# Designing a minibinder against the aspartate carbamoyltransferase regulatory chain

A lysine, with its long hydrocarbon stem and charged tip, sits on a strand among the valines, leucines and isoleucines of our target, the allosteric domain protein of the aspartate carbamoyltransferase regulatory chain. What should a 65-residue minibinder offer such a surface?

Target sequence: MLTVDEILNGVVIDHITAGTGLGLYHMMELEKLHDASVALLQNVRSQKSGKKDIIKIEGDVSKLNFDILGYLDPKITITVIENGHIVNKIRPKQPQRLVNVIKCTNPRCVTSIEEGCDHIFTLTPSGRYRCVYCEQEFRVKP

Starting binder sequence: GRHYSFVLKDDDGGIQYVLIIQGKNPPSEKFLEELRKEIEKTKNPKEKKENEKSLKKFEEAVKSQ

A model of the two together, with the target as the first chain:
Amino acid sequence: MLTVDEILNGVVIDHITAGTGLGLYHMMELEKLHDASVALLQNVRSQKSGKKDIIKIEGDVSKLNFDILGYLDPKITITVIENGHIVNKIRPKQPQRLVNVIKCTNPRCVTSIEEGCDHIFTLTPSGRYRCVYCEQEFRVKP
Amino acid sequence: GRHYSFVLKDDDGGIQYVLIIQGKNPPSEKFLEELRKEIEKTKNPKEKKENEKSLKKFEEAVKSQ
């Protein structure tokens, strides 16, 4: 198994569903991290099953928001590394609130009628997301 | 930042490993040596030749920095 150089300070975003890592790279705007080194590894063999994608980031990640990963791919883990040591491992939680991550598809919702409305959803106890305007519920990742 | 990419083909022509590297630091010589060793494991002559060609282009991109 090939390895990319060890990370001294940064994060490893691991267990990404294979084939989706490039989409995450763009959605998190990682190409704009000018002071960090980013490596995307696709189709890496996984000990658990089949293949996975991995994103490794060396540098300052304090401006990144990882919460969306809990919505997009709940299997993702984030390993935080400082001075060559693992200091935290995070499994992103489903966010309590989504703003402009998904769009309400109810044609009678104010967000479908008016331009410029934020699409805001809250997490329900059943794990679905409910539009704050029309209260329609949607599954996490259909 | 700089982009370095490499695609490794398996013996059936499928994609085994895709690597996209962005940042201030180029890949290390140790990493390049590991890529060379991995390509030597490819048994299919057609795919091995493709991997060697891809590695040569990757190494040239790294060295042009």
């Amino acid at each position: 198994m090939l390895t990319v150089d060890e990370i001294l300070n940064g994060v490893v975003i691991d267990h990404i569903t294979a084939g989706t890592g490039l989409g995450l790279y763009h959605m998190m705007e990682l190409e704009k991290l000018h002071d960090a080194s980013v490596a995307l590894l696709q189709n890496v063999r996984s000990q658990k099953s089949g293949k996975k994608d991995i994103i490794k980031i060396e540098g300052d990640v304090s401006k990144l928001n990882f919460d969306i990963l809990g919505y997009l791919d709940p299997k993702i883990t984030i390993t935080v590394i400082e001075n060559g040591h693992i200091v935290n491992k995070i499994r992103p939680k489903q966010p309590q609130r989504l703003v402009n991550v998904i769009k309400c598809t109810n044609p009678r919702c104010v967000t479908s009628i008016e331009e410029g409305c934020d699409h805001i959803f809250t997490l329900t106890p059943s794990g679905r997301y409910r539009c704050v305007y029309c209260e329609q519920e949607f599954r996490v990742k259909p | 930042g700089r982009h370095y990419s490499f695609v490794l083909k398996d013996d059936d022509g499928g994609i085994q490993y895709v690597l996209i590297i962005q940042g201030k630091n180029p890949p290390s010589e140790k990493f390049l040596e590991e890529l060379r060793k991995e390509i030597e494991k490819t048994k299919n002559p057609k795919e091995k030749k493709e991997n060697e060609k891809s590695l040569k282009k990757f190494e040239e991109a790294v060295k042009s920095q």

Every structure and outcome here is a computer model's prediction, and none is measured. Each candidate is made from the best design so far, the baseline, and compared with it. All replacements are in the binder. We begin with a design that the model cannot place on the target with confidence.

## I15A/Q22R/G23K

What happens if loop residue I15 shrinks, while Q22 on the second strand and G23 just beyond it become positively charged?

Prediction: The candidate is a poorer predicted binder. Neither it nor the starting design has a reliable placement, so contacts cannot explain the difference. The start remains the baseline.

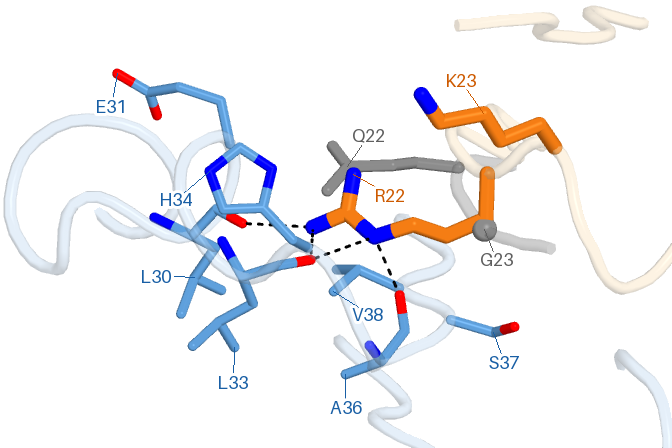
Q22R/G23K with target L30, E31, S37 and V38, showing old side chains in gray, new ones in orange and target residues in blue. Throughout, dashed lines are the polar contacts of just the one model drawn; some don't hold up in repeat predictions, and the text doesn't count them.

## Y17M/P26M/K41E

Suppose methionines go into the second strand and the following loop, and a charge is reversed in the first helix. How does the design respond?

Prediction: Predicted affinity increases greatly, and all three replacements enter the baseline. A defined pose appears, with binder M26 lying against target S37, V38, A39, K56, I57 and E58. Binder M17 only grazes target L2 and the stretch from L41 to V44, and binder E41 finds no lasting partner.

Methionine is flexible and nonpolar, so it can mold itself to small residues and the stems of charged ones. That makes M26 a plausible main contributor, although this candidate does not isolate it.

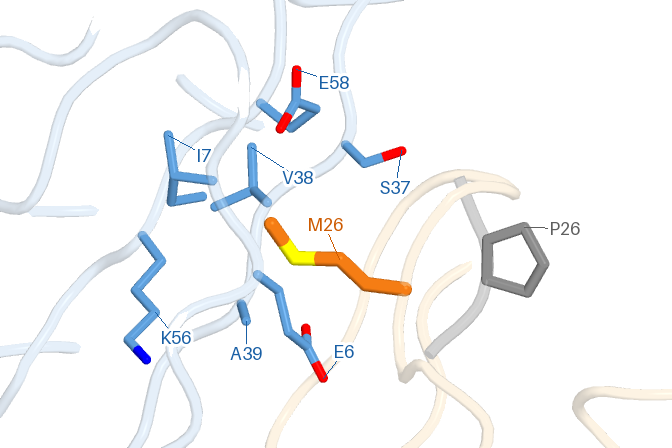
P26M with target S37, V38, A39, K56 and E58, the old binder laid onto the new pose.

## V18S/K24P/S28V

What follows from a hydroxyl on the second strand, together with a proline and a valine in the loop?

Prediction: This is a better predicted binder, and it becomes the baseline. Binder S18 keeps valine's backbone pairing with target Q42 and adds another hydrogen bond to it, as a small polar side chain can. Binder P24 makes a backbone hydrogen bond to target S37, which lysine only brushed, while V28 has no consistent contact.

Elsewhere, binder Q16 gains a backbone hydrogen bond to target N43, but binder I21, N25 and M26 lose contacts with target A39, S37 and K56, respectively. No single replacement can claim the net gain.

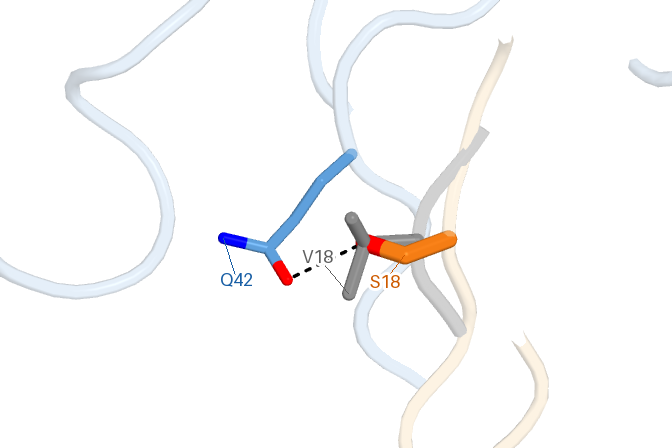
V18S with target Q42.

## P24K/M26L/S64A

What if lysine returns to position 24, the loop methionine becomes leucine, and S64 in the second helix becomes alanine?

Prediction: Predicted affinity decreases sharply, and the baseline stands. The model can no longer place the binder reliably. Binder S64 had no regular contact, and K24 was present in an earlier docked design, so suspicion falls on M26L. Shorter, branched leucine may fit poorly where methionine met target S37, V38, A39 and E58.

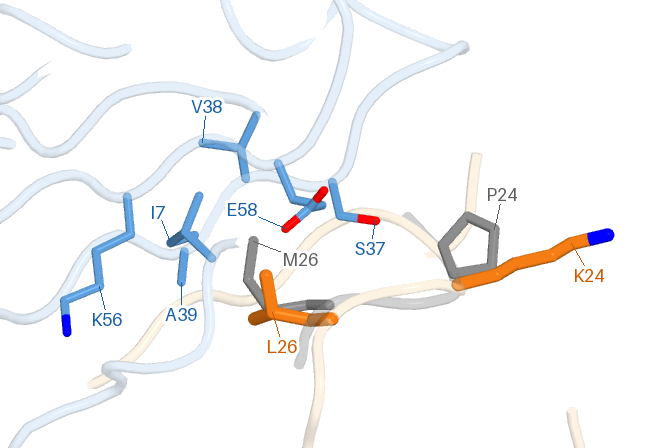
M26L and P24K with target S37, V38, A39, K56 and E58.

## K30I/F31W/L35F

How does the first helix take three more heavily hydrophobic side chains?

Prediction: The result is a much poorer predicted binder, so it is set aside. Before, binder L35 rested on target L2, with F31 grazing the same residue and K30 skimming target D5 and E6. Now there is no trustworthy pose. Larger rings may crowd the interface, and isoleucine cannot complement acidic neighbors, but these effects cannot be separated.

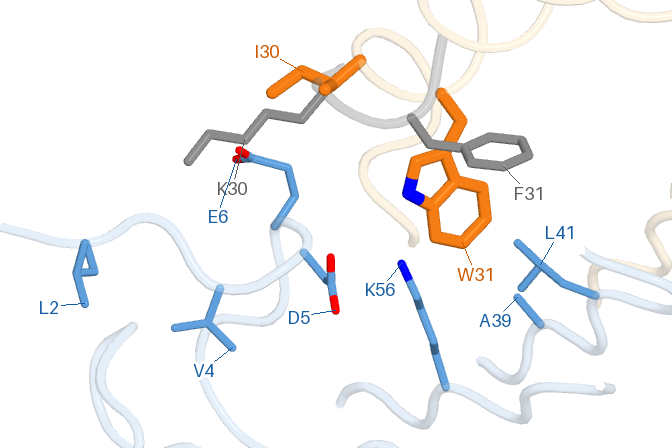
F31W and K30I with target L2, D5, E6, L41 and K56.

## S18V/P24K/E34D

What comes of undoing two earlier replacements while shortening an acid in the first helix?

Prediction: Predicted affinity is essentially unchanged, and we keep the baseline. Binder V18 preserves the backbone pairing with target Q42, with packing in place of serine's extra hydrogen bond. Binder K24 loses proline's bond to target S37, but the backbones of N25 and M26 bond there instead.

Binder D34 gives up faint contact with target M1 and L2, binder E38 leaves target L2, and binder Q22 gains packing against target Y25. These exchanges seem to balance, so neither S18 nor P24 looks indispensable.

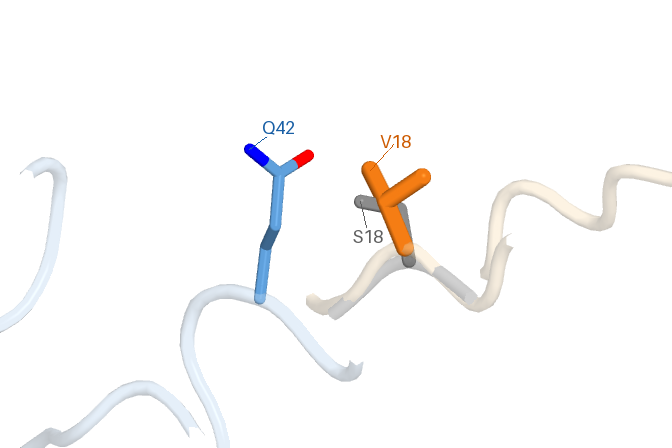
S18V with target Q42.

## I15Q/L19Y/N25S

Consider a tyrosine on the second strand, with a polar replacement in the loop on either side. Where does that take us?

Prediction: There is a large decrease in predicted affinity, and the baseline is retained. No dependable pose survives. Binder L19 had nestled against target L41, whereas I15 only brushed target N43, and N25 target S37 and E58. Tyrosine may be too bulky for that leucine pairing, though the loop changes could also matter.

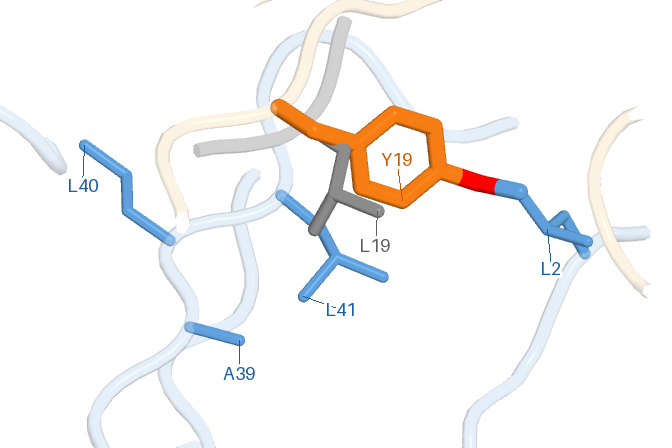
L19Y with target L2, A39, L40 and L41.

## L19Y/N25G/E34R

And if the same tyrosine comes with a loop glycine and a helix arginine?

Prediction: This candidate is a far poorer predicted binder and is dropped. The placement again becomes uncertain, leaving no reliable counterpart to binder L19 against target L41, or to the light contacts of N25 and E34. The repeat casts doubt on tyrosine, but both candidates also remove N25.

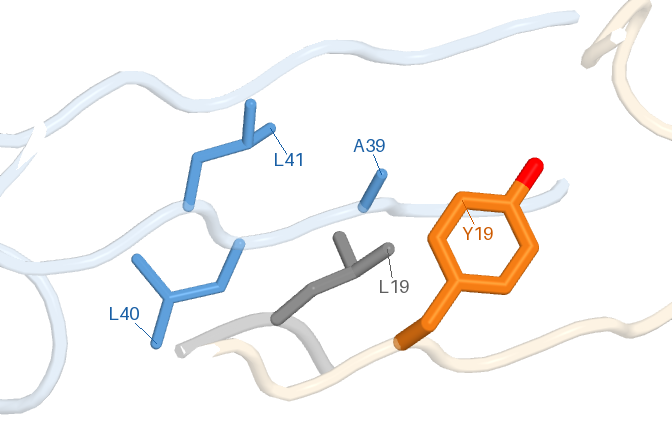
L19Y with target A39, L40 and L41, the variant laid onto the earlier design's pose.

## Q16R/E34R/E38K

What do three positive charges do, one on the second strand and two in the first helix?

Prediction: Predicted affinity decreases steeply, so the baseline stays. Binder R16 loses glutamine's backbone hydrogen bond to target N43 and merely skims it and target Q42. Binder R34 only brushes target L2, and K38 abandons the packing that glutamate made there. The added charge finds no partner and may be unwelcome near target R45.

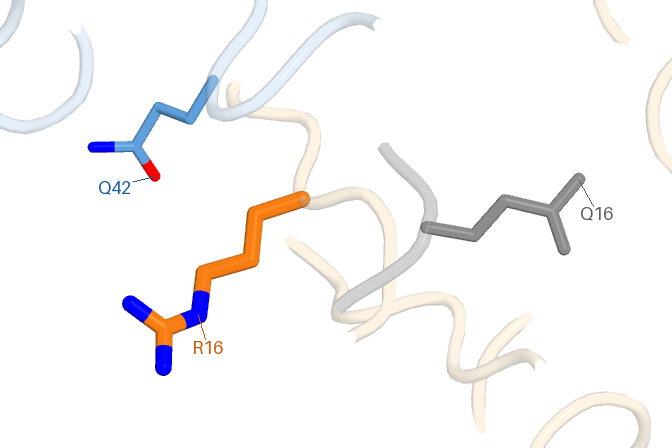
Q16R with target Q42, the old binder laid onto the new pose.

## E29K

Does it matter which charge sits at the start of the first helix?

Prediction: The candidate is about as good a predicted binder as the baseline, which we retain. Binder E29 had no persistent contact, and K29 makes a backbone hydrogen bond to target D5. Any residue can offer a backbone, and no salt bridge appears, which may explain why the charge counts for little.

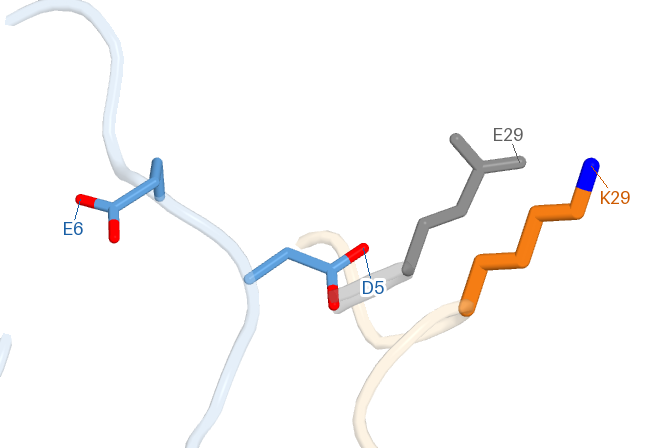
E29K with target D5 and E6.

## E38R

What about a lone charge reversal farther along that helix?

Prediction: Predicted affinity decreases, and the replacement is not kept. Binder E38 lay against target L2, while R38 puts its positive charge close to target R45. Repulsion is the likely cost, which also fits the earlier candidate containing E38K.

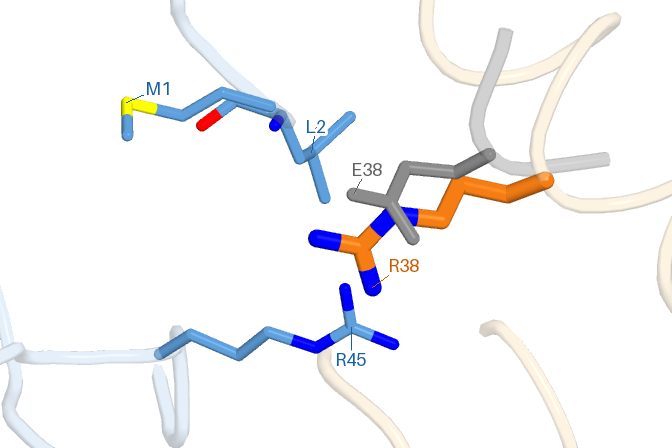
E38R with target M1, L2 and R45.

## E29F/F31Y/L35P

How does the first helix respond to two aromatic replacements and a proline?

Prediction: We get a much poorer predicted binder and leave the baseline as it is. The pose shifts. Binder Y31 hydrogen-bonds to the backbone of target S37 and presses against target A39 and K56. Binder K30 and E34 gain salt bridges with target E58 and K56, respectively.

However, binder M26 loses target V38 and A39, and both M17 and position 35 stop packing against target L2. Binder F29 makes only glancing contacts. Proline may distort the helix, and the new bonds apparently cannot repay the lost packing.

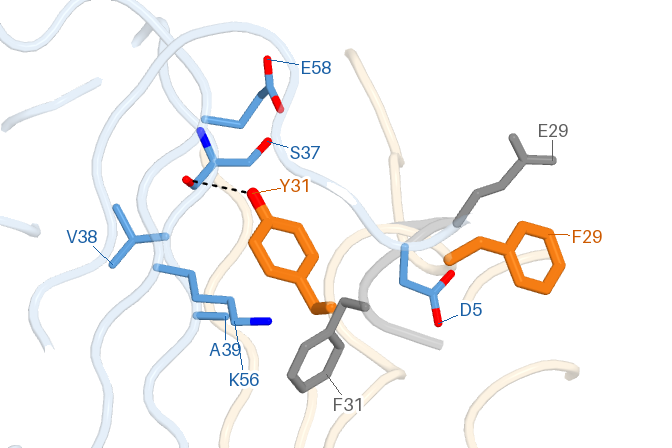
F31Y and E29F with target D5, S37, A39 and K56, the old binder laid onto the new pose.

## F31D

What if that helix phenylalanine becomes a small acid?

Prediction: Predicted affinity increases, and D31 joins the baseline. Phenylalanine only grazed target L2, but aspartate tucks against target L41 and forms a salt bridge with target K56. A short side chain with a complementary charge seems to suit this spot.

The effects spread. Binder M26 regains target K56, P27 meets target I7, and E38 forms a salt bridge with target R45, while M17 and E38 give up packing against target L2.

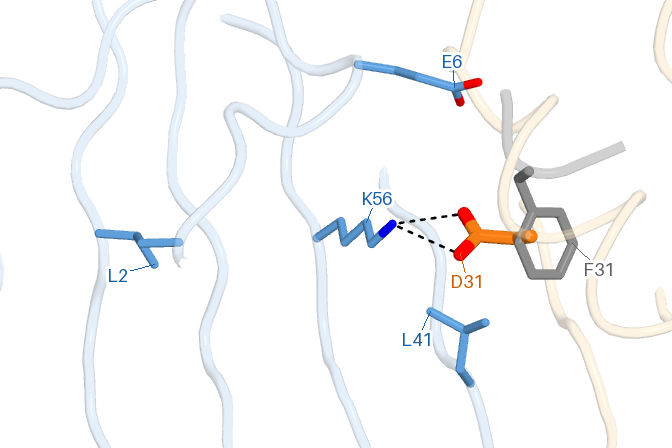
F31D with target L2, E6, L41 and K56.

## M26H

What does histidine do in place of the loop methionine?

Prediction: It makes a far poorer predicted binder, so M26 stays. Binder H26 still meets target S37, V38 and A39, even adding a hydrogen bond to the A39 backbone. But it loses target K56, I57 and E58. The rigid, polar ring seems unable to span both target strands as methionine does.

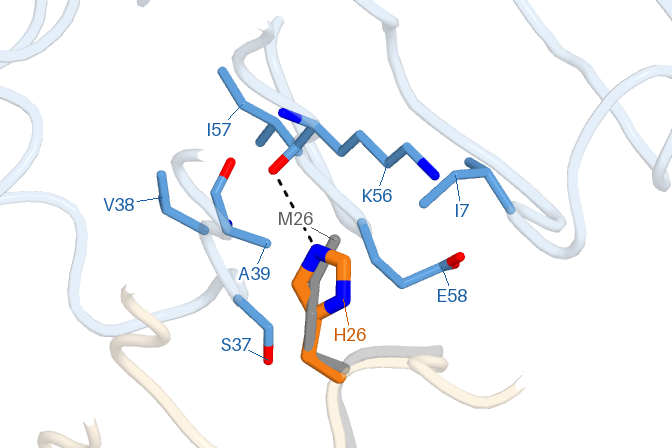
M26H with target S37, V38, A39, K56, I57 and E58.

## L19I

How much does side-chain branching matter on the second strand?

Prediction: Predicted affinity holds roughly level, and the baseline keeps L19. Both side chains sit against target L41. With the same size and nonpolar character, they appear interchangeable here.

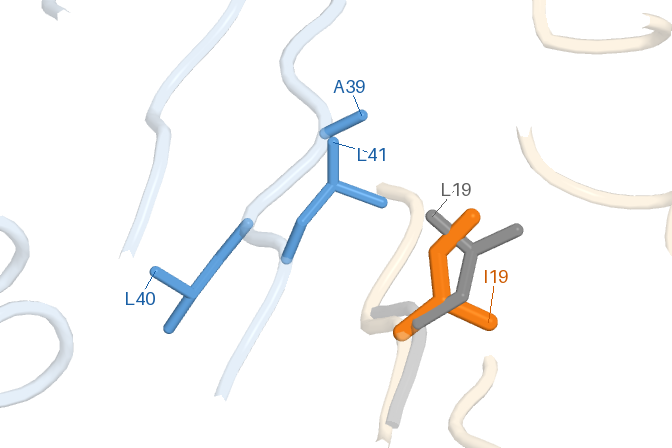
L19I with target A39, L40 and L41.

## I15A/Q16E/P27E

Suppose I15 shrinks and glutamates enter the second strand and the loop after it. What then?

Prediction: A large decrease in predicted affinity follows, and the candidate is discarded. Its placement is unreliable. In the baseline, binder I15 makes a backbone hydrogen bond to target N43, Q16 lightly contacts target N43 and K51, and P27 leans on target E6, I7 and E58. Putting glutamate between two target acids could cause repulsion, although P27E is not tested alone.

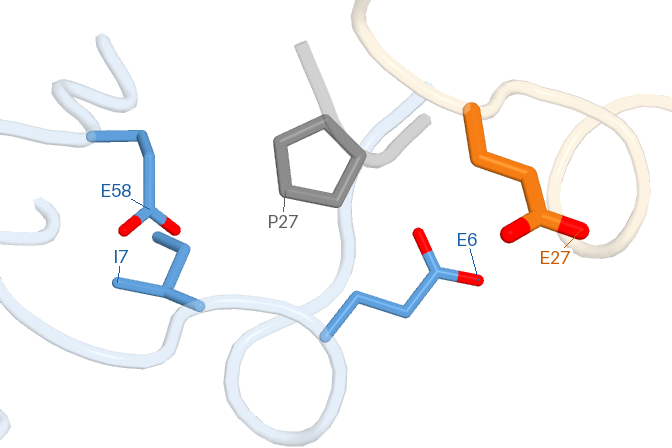
P27E with target E6, I7 and E58.

## N25R

What happens when the asparagine just before M26 becomes arginine?

Prediction: This is a much poorer predicted binder, and N25 is retained. Asparagine lightly touched target E58, whereas arginine just brushes target S37, and binder P27 loses its packing against target E58. Such small changes hardly explain the size of the drop. Asparagine may help shape the loop, which would also fit the candidates carrying serine or glycine here.

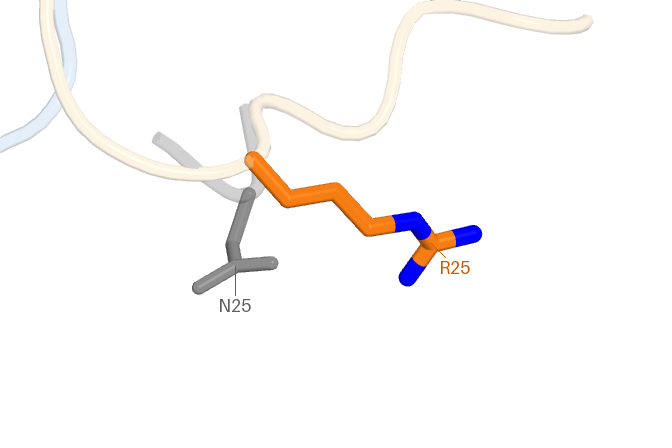
N25R, with no target residue close enough to be drawn.

## V28S/K30A/E47Q

What is the effect of two smaller side chains where the loop meets the first helix, plus a neutralized acid in the second?

Prediction: Predicted affinity decreases markedly, leaving the baseline in place. Binder V28 and K30 both made backbone hydrogen bonds to target E6. In the shifted pose both bonds are gone, with S28 resting against that glutamate and A30 only grazing it.

Binder P27 also loses target E6, and M26 loses target V38 and E58. Position 47 stays clear of the target either way, so the changes near the loop are the likelier cause.

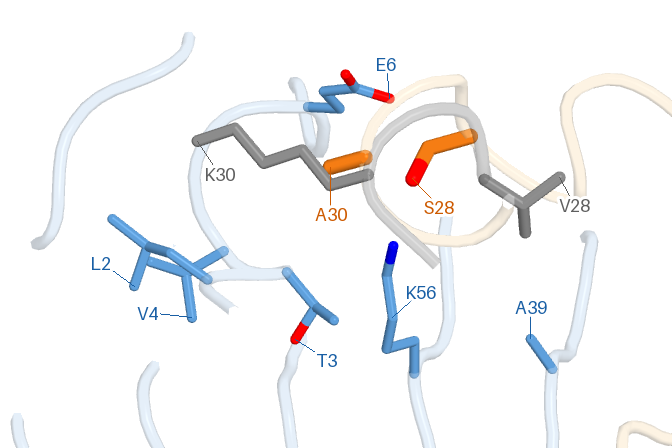
K30A and V28S with target V4, E6, A39 and K56.

## D31I

What if the helix aspartate gives way to a branched hydrophobic residue?

Prediction: The candidate is a far poorer predicted binder, so D31 stays. Binder I31 still lies against target L41 and adds a backbone hydrogen bond to target E6, but it cannot form the salt bridge with target K56. Binder M26 also loses that lysine, and I15 loses its bond to target N43. A new bond from binder Q22 to the backbone of target E31 does not compensate. Together with F31D, this suggests that the acid matters more here than hydrophobic bulk.

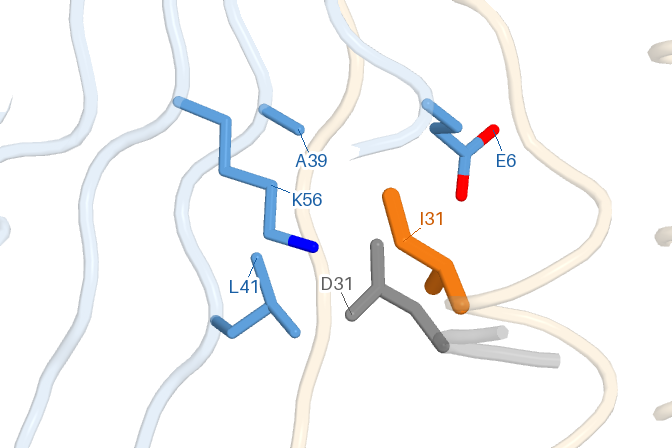
D31I with target E6, A39, L41 and K56.

## What this target wants from a binder

The best design carries Y17M/V18S/K24P/P26M/S28V/F31D/K41E. It has a confidently modelled interface and is a far better predicted binder than the start.

Final binder sequence: GRHYSFVLKDDDGGIQMSLIIQGPNMPVEKDLEELRKEIEETKNPKEKKENEKSLKKFEEAVKSQ

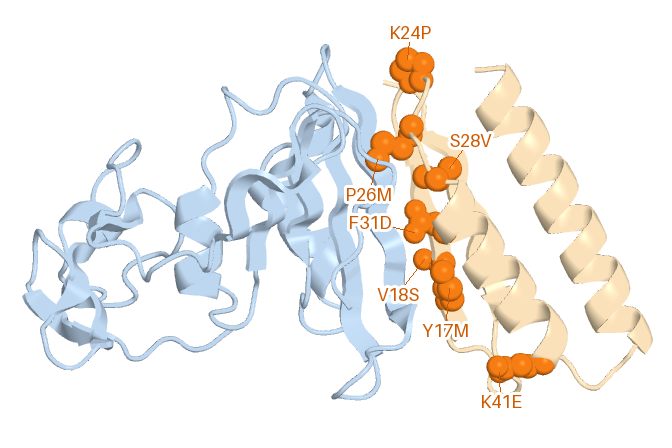
The final complex, with the target in pale blue, the binder in pale orange and side chains that differ from the start as orange spheres.

The predictions favor a binder strand paired with the target's own. Binder S18, I20 and Q22 bond backbone to backbone with target Q42, L40 and V38, respectively, and Q22 also reaches target Y25, L30 and E31. Binder position 18 accepts serine or valine. Position 19 suits leucine or isoleucine against target L41, while tyrosine is suspect.

In the loop, they favor a flexible, nonpolar methionine at binder position 26, spanning target S37 to A39 and K56 to E58. Histidine does poorly there, and leucine is doubtful. Binder N25 and P27 are best kept, as is the turn from V28 to K30, whose backbone bonds to target E6.

Along the first helix, they favor acids facing the target's positive charges: binder D31 for target K56, and binder E38 and E41 for target R45. They disfavor a positive charge at binder position 38, large nonpolar residues at position 31, and changes that gain a hydrogen bond at the expense of the packing around M26.